Scientist: Which surface does the binder cover on our target, leucyl/phenylalanyl-tRNA--protein transferase?

The target sequence is MPTWLASPDDPLPDTRHALPAGSEVPGLVAAGTDLSPRRLAEAYARGIFPWYSAGQPVLWWSPDPRMVLPVAEFKLSHSLRKTLRRFSAAPHCEVRIDHDFAAVIHACATTPREGQDGTWIQPELQAAYTEWHRLGAVHSFETWVDGRLLGGLYGVNLGRMFFGESMFSHATDASKIALAALVAFCRANDIALIDCQQRTAHLGSLGAREIDRPAFEGHLARTVAQRPPEDWTYHRSHWTQLRLDTGPDPASSSVTEISLRPAAP

The starting design, an 83-residue minibinder, is MTEEEKEEFREEARAFLRRMRKESKKFKKRIKKNKEKGDEEKAEEDRKELDDFQRKNFIVLIEFLKGGFDWEEFERLFFFLAR

Co-folded model of the target and the binder:
């Protein structure tokens, strides 16, 4: 039976005690009410994350297998590569890190998704990630065009590990641009693996794959205690990590054929 | 279990989950109202009552899940994956 955490001082149980694959609730480790930065840091360092719905307590999960994106295996489709060449060359287009985290997490919580009714990121969890962002562990990667935020993602950084949390897109490819920027940033900063806590229809086409939980935890043991990146500014030189063969070209700044538009009403 | 018995169990689980959600919402409304009034002591008392309610019902929730509650139904009610 998963453990009830009655106090902030109650440790999370060993993930080997998570409900097994083939059970009714695979990966459930524990439940409780504490979303403090201390609890979050303990959980993420051990590959455990919070996920719950309205009316539930905080539920703590460590699935087996785990979806991850090895940054060396990141794949760019022809169309996304073309979009990235245009984006990276255009002076009115940029990726920002941590410029408007509040707008990013709000957009992630409110942008409609297929099969979801209402907000899936509970207000208490949004507040917890916002506080953890203020403390330096949560970061946003943001797609900006002409001063408008059109897509982005946020996630948790511990040492040389990044845990992807959520993405939104208000224009075609806007979240994929943010993801490509994250991969470029990770490559430049010796972050080899991005945790993709959730499966989407296109994750495999981007190079994401499943690994077993012991392998995932082994990677965490090697990386989360390392010194984190010190510079969380996205520089245009980061794009060289993706080998886009980008050059300044006024024609490449056109968006008439590949436009950014809201992902949903 | 017969198909009829399975459906009765599902209905019991749905009814339990609706009650749990409804009661949790009442607690959250009271906590919010008391915080807006600046009465942090009452808000904390209500928070502790909500925690105890959720703890007591957590065991019952797990027994429904172990009792063969439909996994697809559970996914809709307890955890969504963003897509």
């Amino acid at each position: 039976m998963p453990t009830w955490l009655a106090s902030p001082d109650d440790p999370l149980p060993d993930t080997r005690h998570a409900l097994p694959a083939g059970s009714e609730v695979p990966g459930l480790v524990a439940a409780g009410t504490d979303l403090s930065p201390r609890r979050l840091a303990e959980a993420y360092a051990r590959g455990i994350f919070p996920w719950y719905s309205a009316g539930q307590p905080v539920l703590w999960w460590s699935p087996d297998p785990r979806m991850v994106l090895p940054v060396a295996e990141f794949k760019l489709s022809h169309s996304l590569r073309k979009t990235l060449r245009r984006f990276s060359a255009a002076p009115h287009c940029e990726v920002r890190i941590d410029h408007d985290f509040a707008a990013v997490i709000h957009a992630c919580a409110t942008t409609p998704r297929e099969g979801q009714d209402g907000t899936w990121i509970q207000p208490e969890l949004q507040a917890a990630y916002t506080e953890w962002h203020r403390l330096g562990a949560v970061h946003s990667f943001e797609t900006w065009v002409d001063g408008r935020l059109l897509g982005g993602l946020y996630g948790v950084n511990l040492g040389r590990m990044f845990f992807g949390e959520s993405m939104f897109s208000h224009a075609t490819d806007a979240s994929k641009i943010a993801l490509a920027a994250l991969v470029a940033f990770c490559r430049a900063n010796d972050i080899a693996l991005i945790d993709c806590q959730q499966r989407t229809a296109h994750l495999g086409s981007l190079g994401a794959r499943e690994i077993d939980r012991p392998a995932f935890e082994g990677h965490l043991a090697r990386t989360v205690a390392q010194r984190p990146p010190e510079d969380w500014t996205y520089h245009r030189s980061h794009w060289t990590q993706l080998r886009l063969d980008t050059g300044p070209d006024p024609a490449s700044s056109s968006v008439t054929e590949i436009s950014l538009r809201p992902a949903a009403p | 279990m017969t198909e009829e018995e399975k459906e009765e169990f599902r209905e019991e689980a749905r009814a339990f989950l609706r009650r749990m959600r409804k009661e949790s919402k009442k607690f959250k409304k009271r906590i919010k109202k008391n915080k807006e009034k600046g009465d942090e002591e009452k808000a904390e008392e209500d928070r502790k009552e909500l925690d105890d309610f959720q703890r007591k019902n957590f065991i019952v929730l797990i027994e429904f899940l172990k009792g063969g509650f439909d996994w697809e139904e559970f996914e809709r009610l307890f955890f969504f994956l963003a897509r």

Colleague: It covers the target's N-terminal loop around W4 and an adjacent patch including T33, G55, P57 and L59. Binder helix 2 lies across this surface, with helices 1 and 3 also making contact. All structures and binding outcomes here are computed, not measured.

Scientist: What does K28R+L65S do?

Colleague: Predicted affinity is lower. K28 in helix 1 forms a salt bridge with target E124, and L65 in helix 2 rests on target V25. Arginine keeps the charge and serine gives up hydrophobic surface, but the variant has no reliable pose to show which matters.

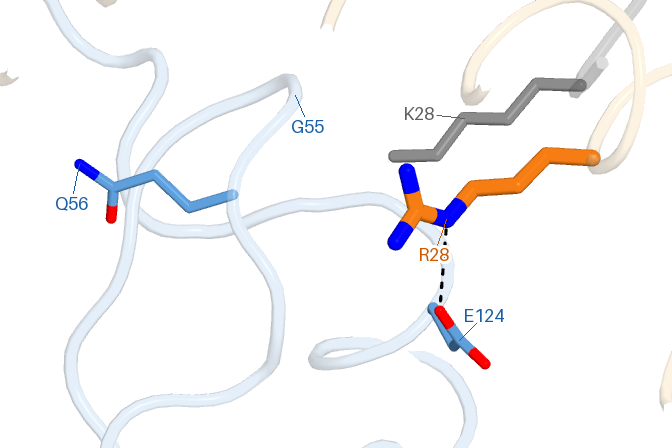
K28R near target G55, Q56 and E124, with the old side chain gray, the new one orange and target residues blue. Throughout, dashed lines are the polar contacts of just the one model drawn; a bond that most other predictions lack is treated as absent in the text.

Scientist: And R55A+F79W?

Colleague: That is also a poorer predicted binder. The edits trim R55, which lies against target W4, and enlarge F79, which meets target W61. With no dependable placement, the new contacts are unknown.

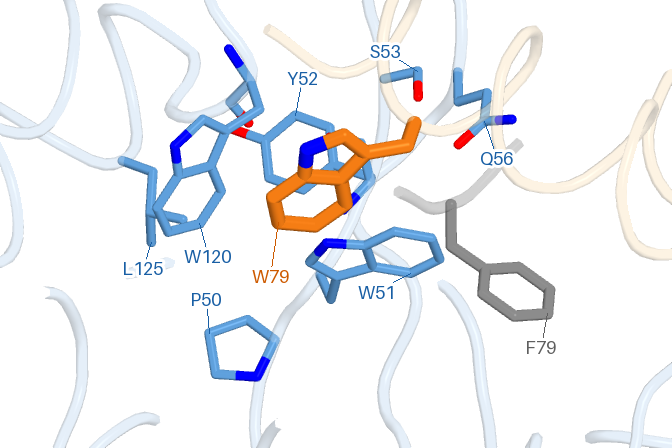
F79W, overlaid on the earlier design's pose, near target W51, Y52 and W120.

Scientist: How about I62F?

Colleague: It is expected to be a stronger binder and becomes the current lead. I62 in helix 2 touches target M1 and P2; phenylalanine keeps both and reaches L19. Nearby, binder F58 gains target M1, L28 and P57. The larger ring probably fills this hydrophobic patch more fully.

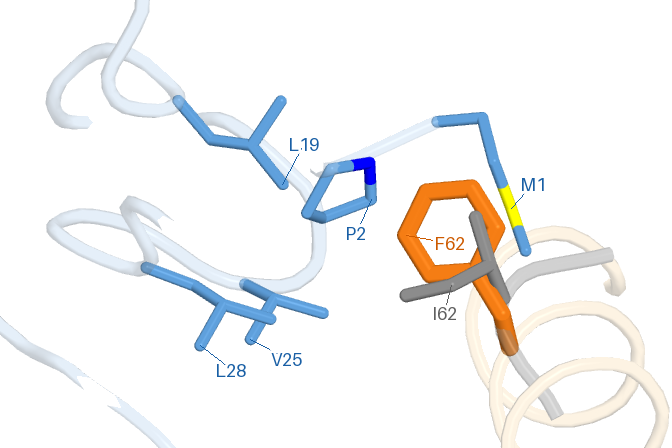
I62F beside target M1, P2 and L19.

Scientist: What about D51N+R55K+L65F+F74Y?

Colleague: Predicted affinity is higher, so all these edits carry forward. D51 hydrogen-bonds to target T33. Asparagine, which can donate as well as accept, keeps that bond and adds bonds to target W4 and the A6 backbone. K55 and F65 retain target W4 and V25, respectively, while Y74 meets target W61 where F74 has no steady partner. No edit can be credited individually.

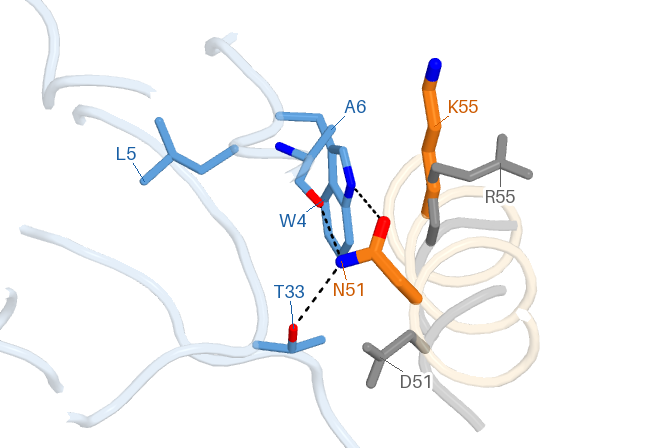
D51N and R55K near target W4, A6 and T33.

Scientist: Suppose we add M20E+F65M+F78M+A82I?

Colleague: The design is expected to be a weaker binder. Position 20 trades target P57 for G55, and M65 stays on target V25. M78 exchanges a backbone hydrogen bond to target S53 for packing against Y52, S53 and Q56, while I82 reaches target T119. However, the binder shifts and N51 loses its bond to target T33, which may outweigh the added packing.

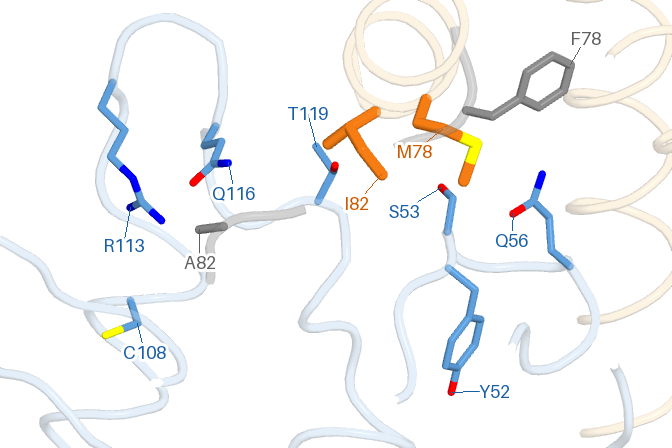
F78M and A82I near target Y52, S53, Q56 and T119.

Scientist: How does L61M+E75H+F78A fare?

Colleague: It is a better predicted binder and takes over as the current lead. Where L61 only grazes the target, flexible M61 settles against its P57 and L59. H75 keeps the glutamate's contact with target W51 and adds a hydrogen bond to S53, which A78 now only skims. The pose moves, and binder W71 gains target L59. The combination may seat helix 3 more snugly.

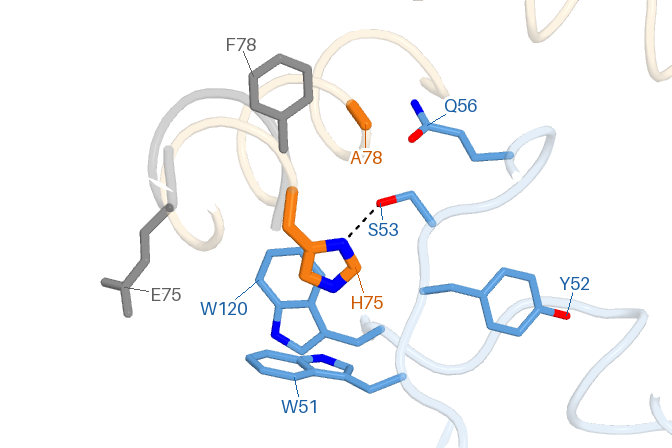
E75H and F78A near target W51 and S53, with the old binder overlaid on the new pose.

Scientist: What happens with R21K+K28A+F62Y+F65S?

Colleague: Predicted affinity is essentially unchanged, and the current lead stays. A28 gives up the salt bridge to target E124, Y62 loses target L19, and S65 only brushes target V25. Meanwhile, K21 leans on target A54, and binder F79 and F80 gain target W51 and S166, respectively. Gains may offset losses, but neither the salt bridge nor a large residue 65 seems essential here.

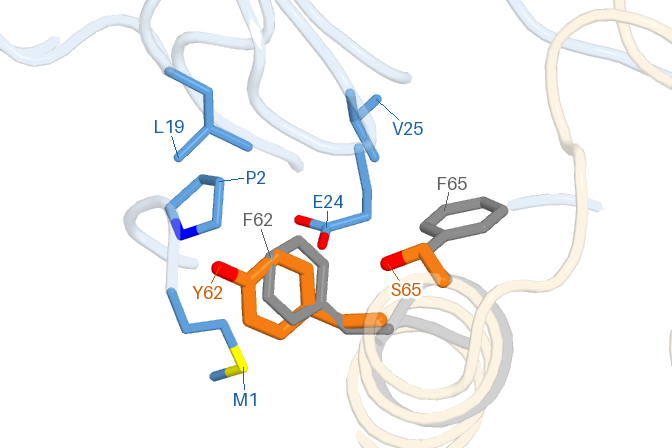
F62Y and F65S near target M1, P2, L19 and V25.

Scientist: And H75N alone?

Colleague: That is a much poorer predicted binder. Histidine packs against target W51 and S53 and hydrogen-bonds to the latter. Asparagine does neither, hardly reaching target Q56, and the binder shifts. The site apparently favors a ring that also bonds.

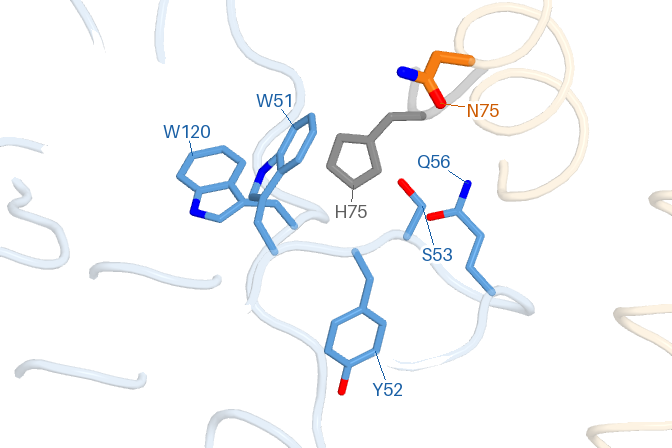
H75N near target W51, S53 and Q56.

Scientist: What about Q54V+F79M+R83K?

Colleague: Predicted affinity is far lower, and no trustworthy pose emerges. Q54 in helix 2 nestles among target W4, T33 and P57 and bonds to the G55 backbone, which valine's side chain cannot do. F79 lies along target D117 to T119, and R83 grazes D117. Losing the glutamine is a plausible cause, though not an isolated one.

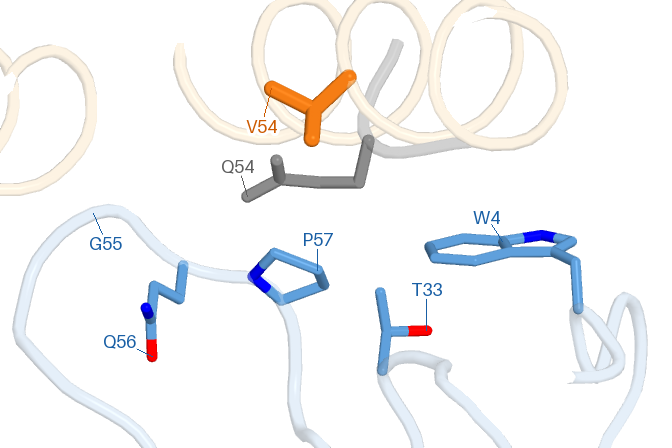
Q54V near target W4, T33, G55 and P57.

Scientist: How does M20A+F79K do?

Colleague: It is expected to be a stronger binder, making it the current lead. A20 largely withdraws from target G55 and Q56, and K79 from the target loop around T119. Elsewhere, binder N51 gains a bond to the target's L5 backbone, and binder N57 meets target P57. Looser packing at the edges may let helix 2 settle.

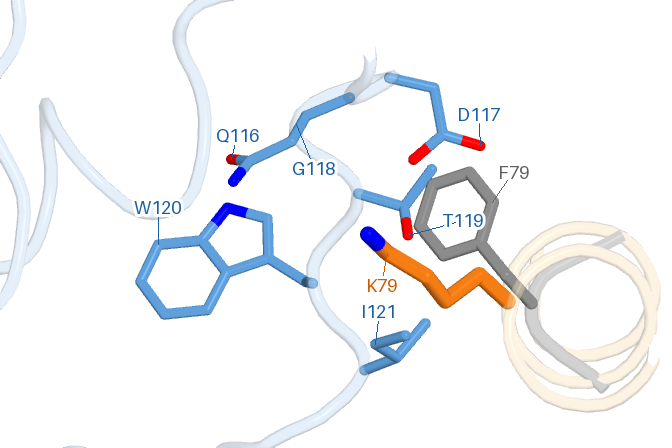
F79K near target Q116, D117, G118 and T119.

Scientist: And Q54H+W71A?

Colleague: The result is a far poorer predicted binder. H54 keeps the glutamine's packing but loses the bond to target G55. Alanine removes the large ring that W71 in helix 3 sets against target W51, Y52, L59 and W61. Binder S24 and N51 also lose their bonds to target G55 and W4, respectively.

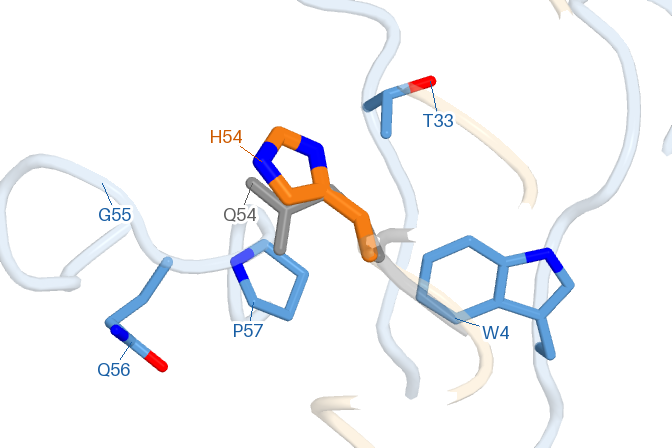
Q54H near target W4, T33, G55 and P57.

Scientist: What does A20K+R21D+Q54F+R83L give?

Colleague: Much lower predicted affinity. K20 remains marginal, D21 touches target A54, and L83 reaches target S175 and K176 as the pose shifts. F54 packs against the same residues as glutamine, plus target G55, but neither it nor binder S24 bonds to that backbone. Packing may be a poor substitute, although the other edits could contribute.

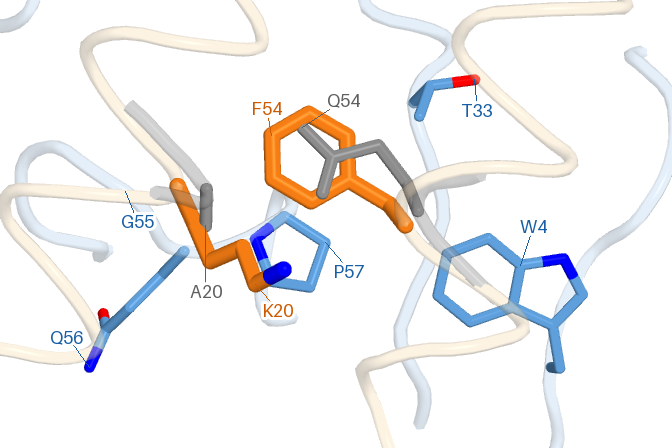
Q54F and A20K near target W4, G55, Q56 and P57.

Scientist: What about Q54H by itself?

Colleague: It is expected to be a weaker binder. Packing at 54 persists, but binder positions 54 and 24 lose their bonds to target G55, and N51 loses target W4. Glutamine's amide seems to support this network. The steeper predicted drop when W71A is included suggests that the tryptophan matters too.

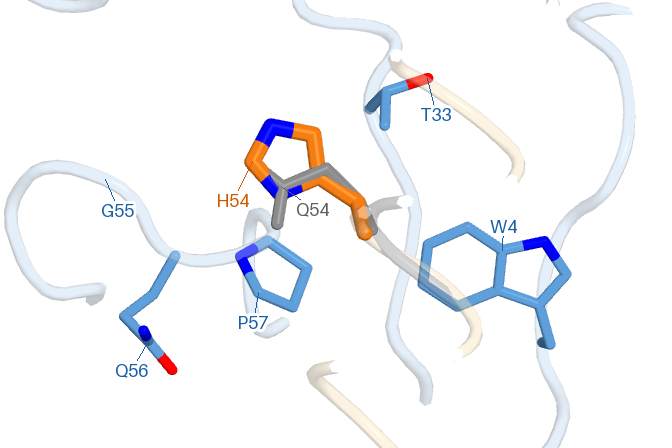
Q54H beside target W4, T33, G55 and Q56.

Scientist: And R21V?

Colleague: Predicted affinity is much lower. R21 in helix 1 scarcely meets target G55, whereas valine rests on target A54, so local contacts don't explain it. Farther away, binder Q54 and N51 lose their bonds to the target's G55 and L5 backbones, suggesting an indirect effect.

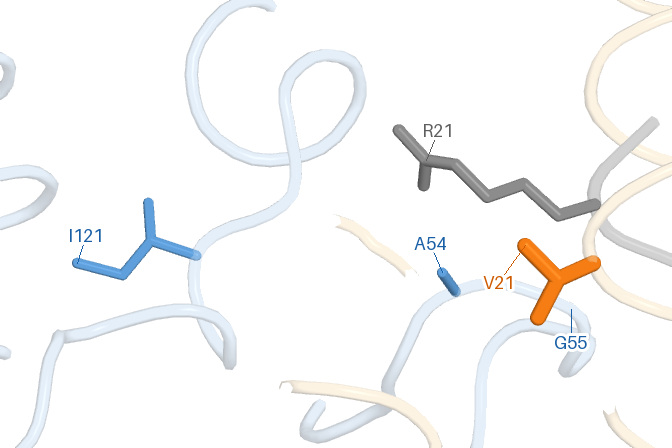
R21V near target A54, G55 and I121.

Scientist: How about K28V+K55W+F58W+F62W?

Colleague: That is expected to be a far weaker binder, with no credible pose. The edits remove the charge facing target E124 and put tryptophans where K55 meets target W4 and where F58 and F62 fit against target M1, P2 and their neighbors. Crowding is plausible but unconfirmed.

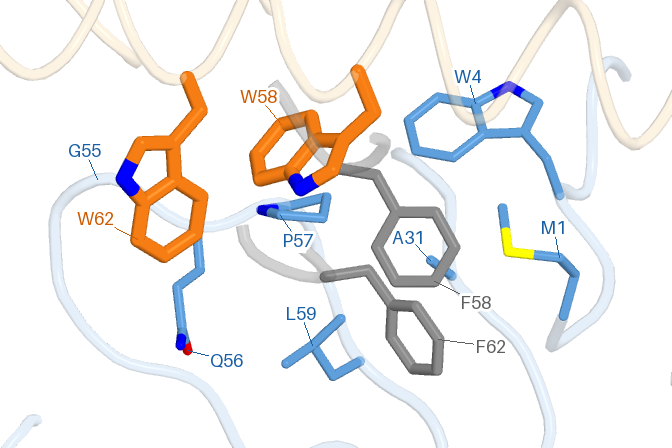
F58W and F62W near target M1, W4, P57 and L59.

Scientist: Which design is best overall?

Colleague: The current lead, carrying M20A+D51N+R55K+L61M+I62F+L65F+F74Y+E75H+F78A+F79K. It is a far better predicted binder than the start, with a confidently modelled interface.

Its sequence is MTEEEKEEFREEARAFLRRARKESKKFKKRIKKNKEKGDEEKAEEDRKELNDFQKKNFIVMFEFFKGGFDWEEYHRLAKFLAR

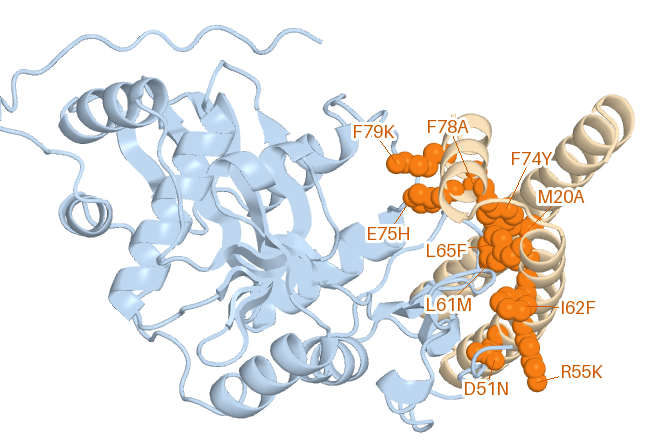
The final complex, with the target pale blue, the binder pale orange and side chains that differ from the start as orange spheres.

Scientist: So what does this target want from a binder?

Colleague: The predictions favor a hydrophobic face on helix 2, with F58, M61 and F62 covering target M1, P2, L19, P57 and L59. Beside it, they favor hydrogen-bonding side chains: N51 for target W4, L5 and T33, and Q54 and S24 for the target's G55 backbone. Helix 3 does best with rings, W71 against target W51, Y52, L59 and W61, and H75 bonding to target S53.

Binder positions 28 and 65 appear more forgiving, and 20, 78 and 79 need no large hydrophobic group. The predictions argue against replacing Q54, shrinking W71 or H75, putting valine at 21, or loading helix 2 with several tryptophans at once.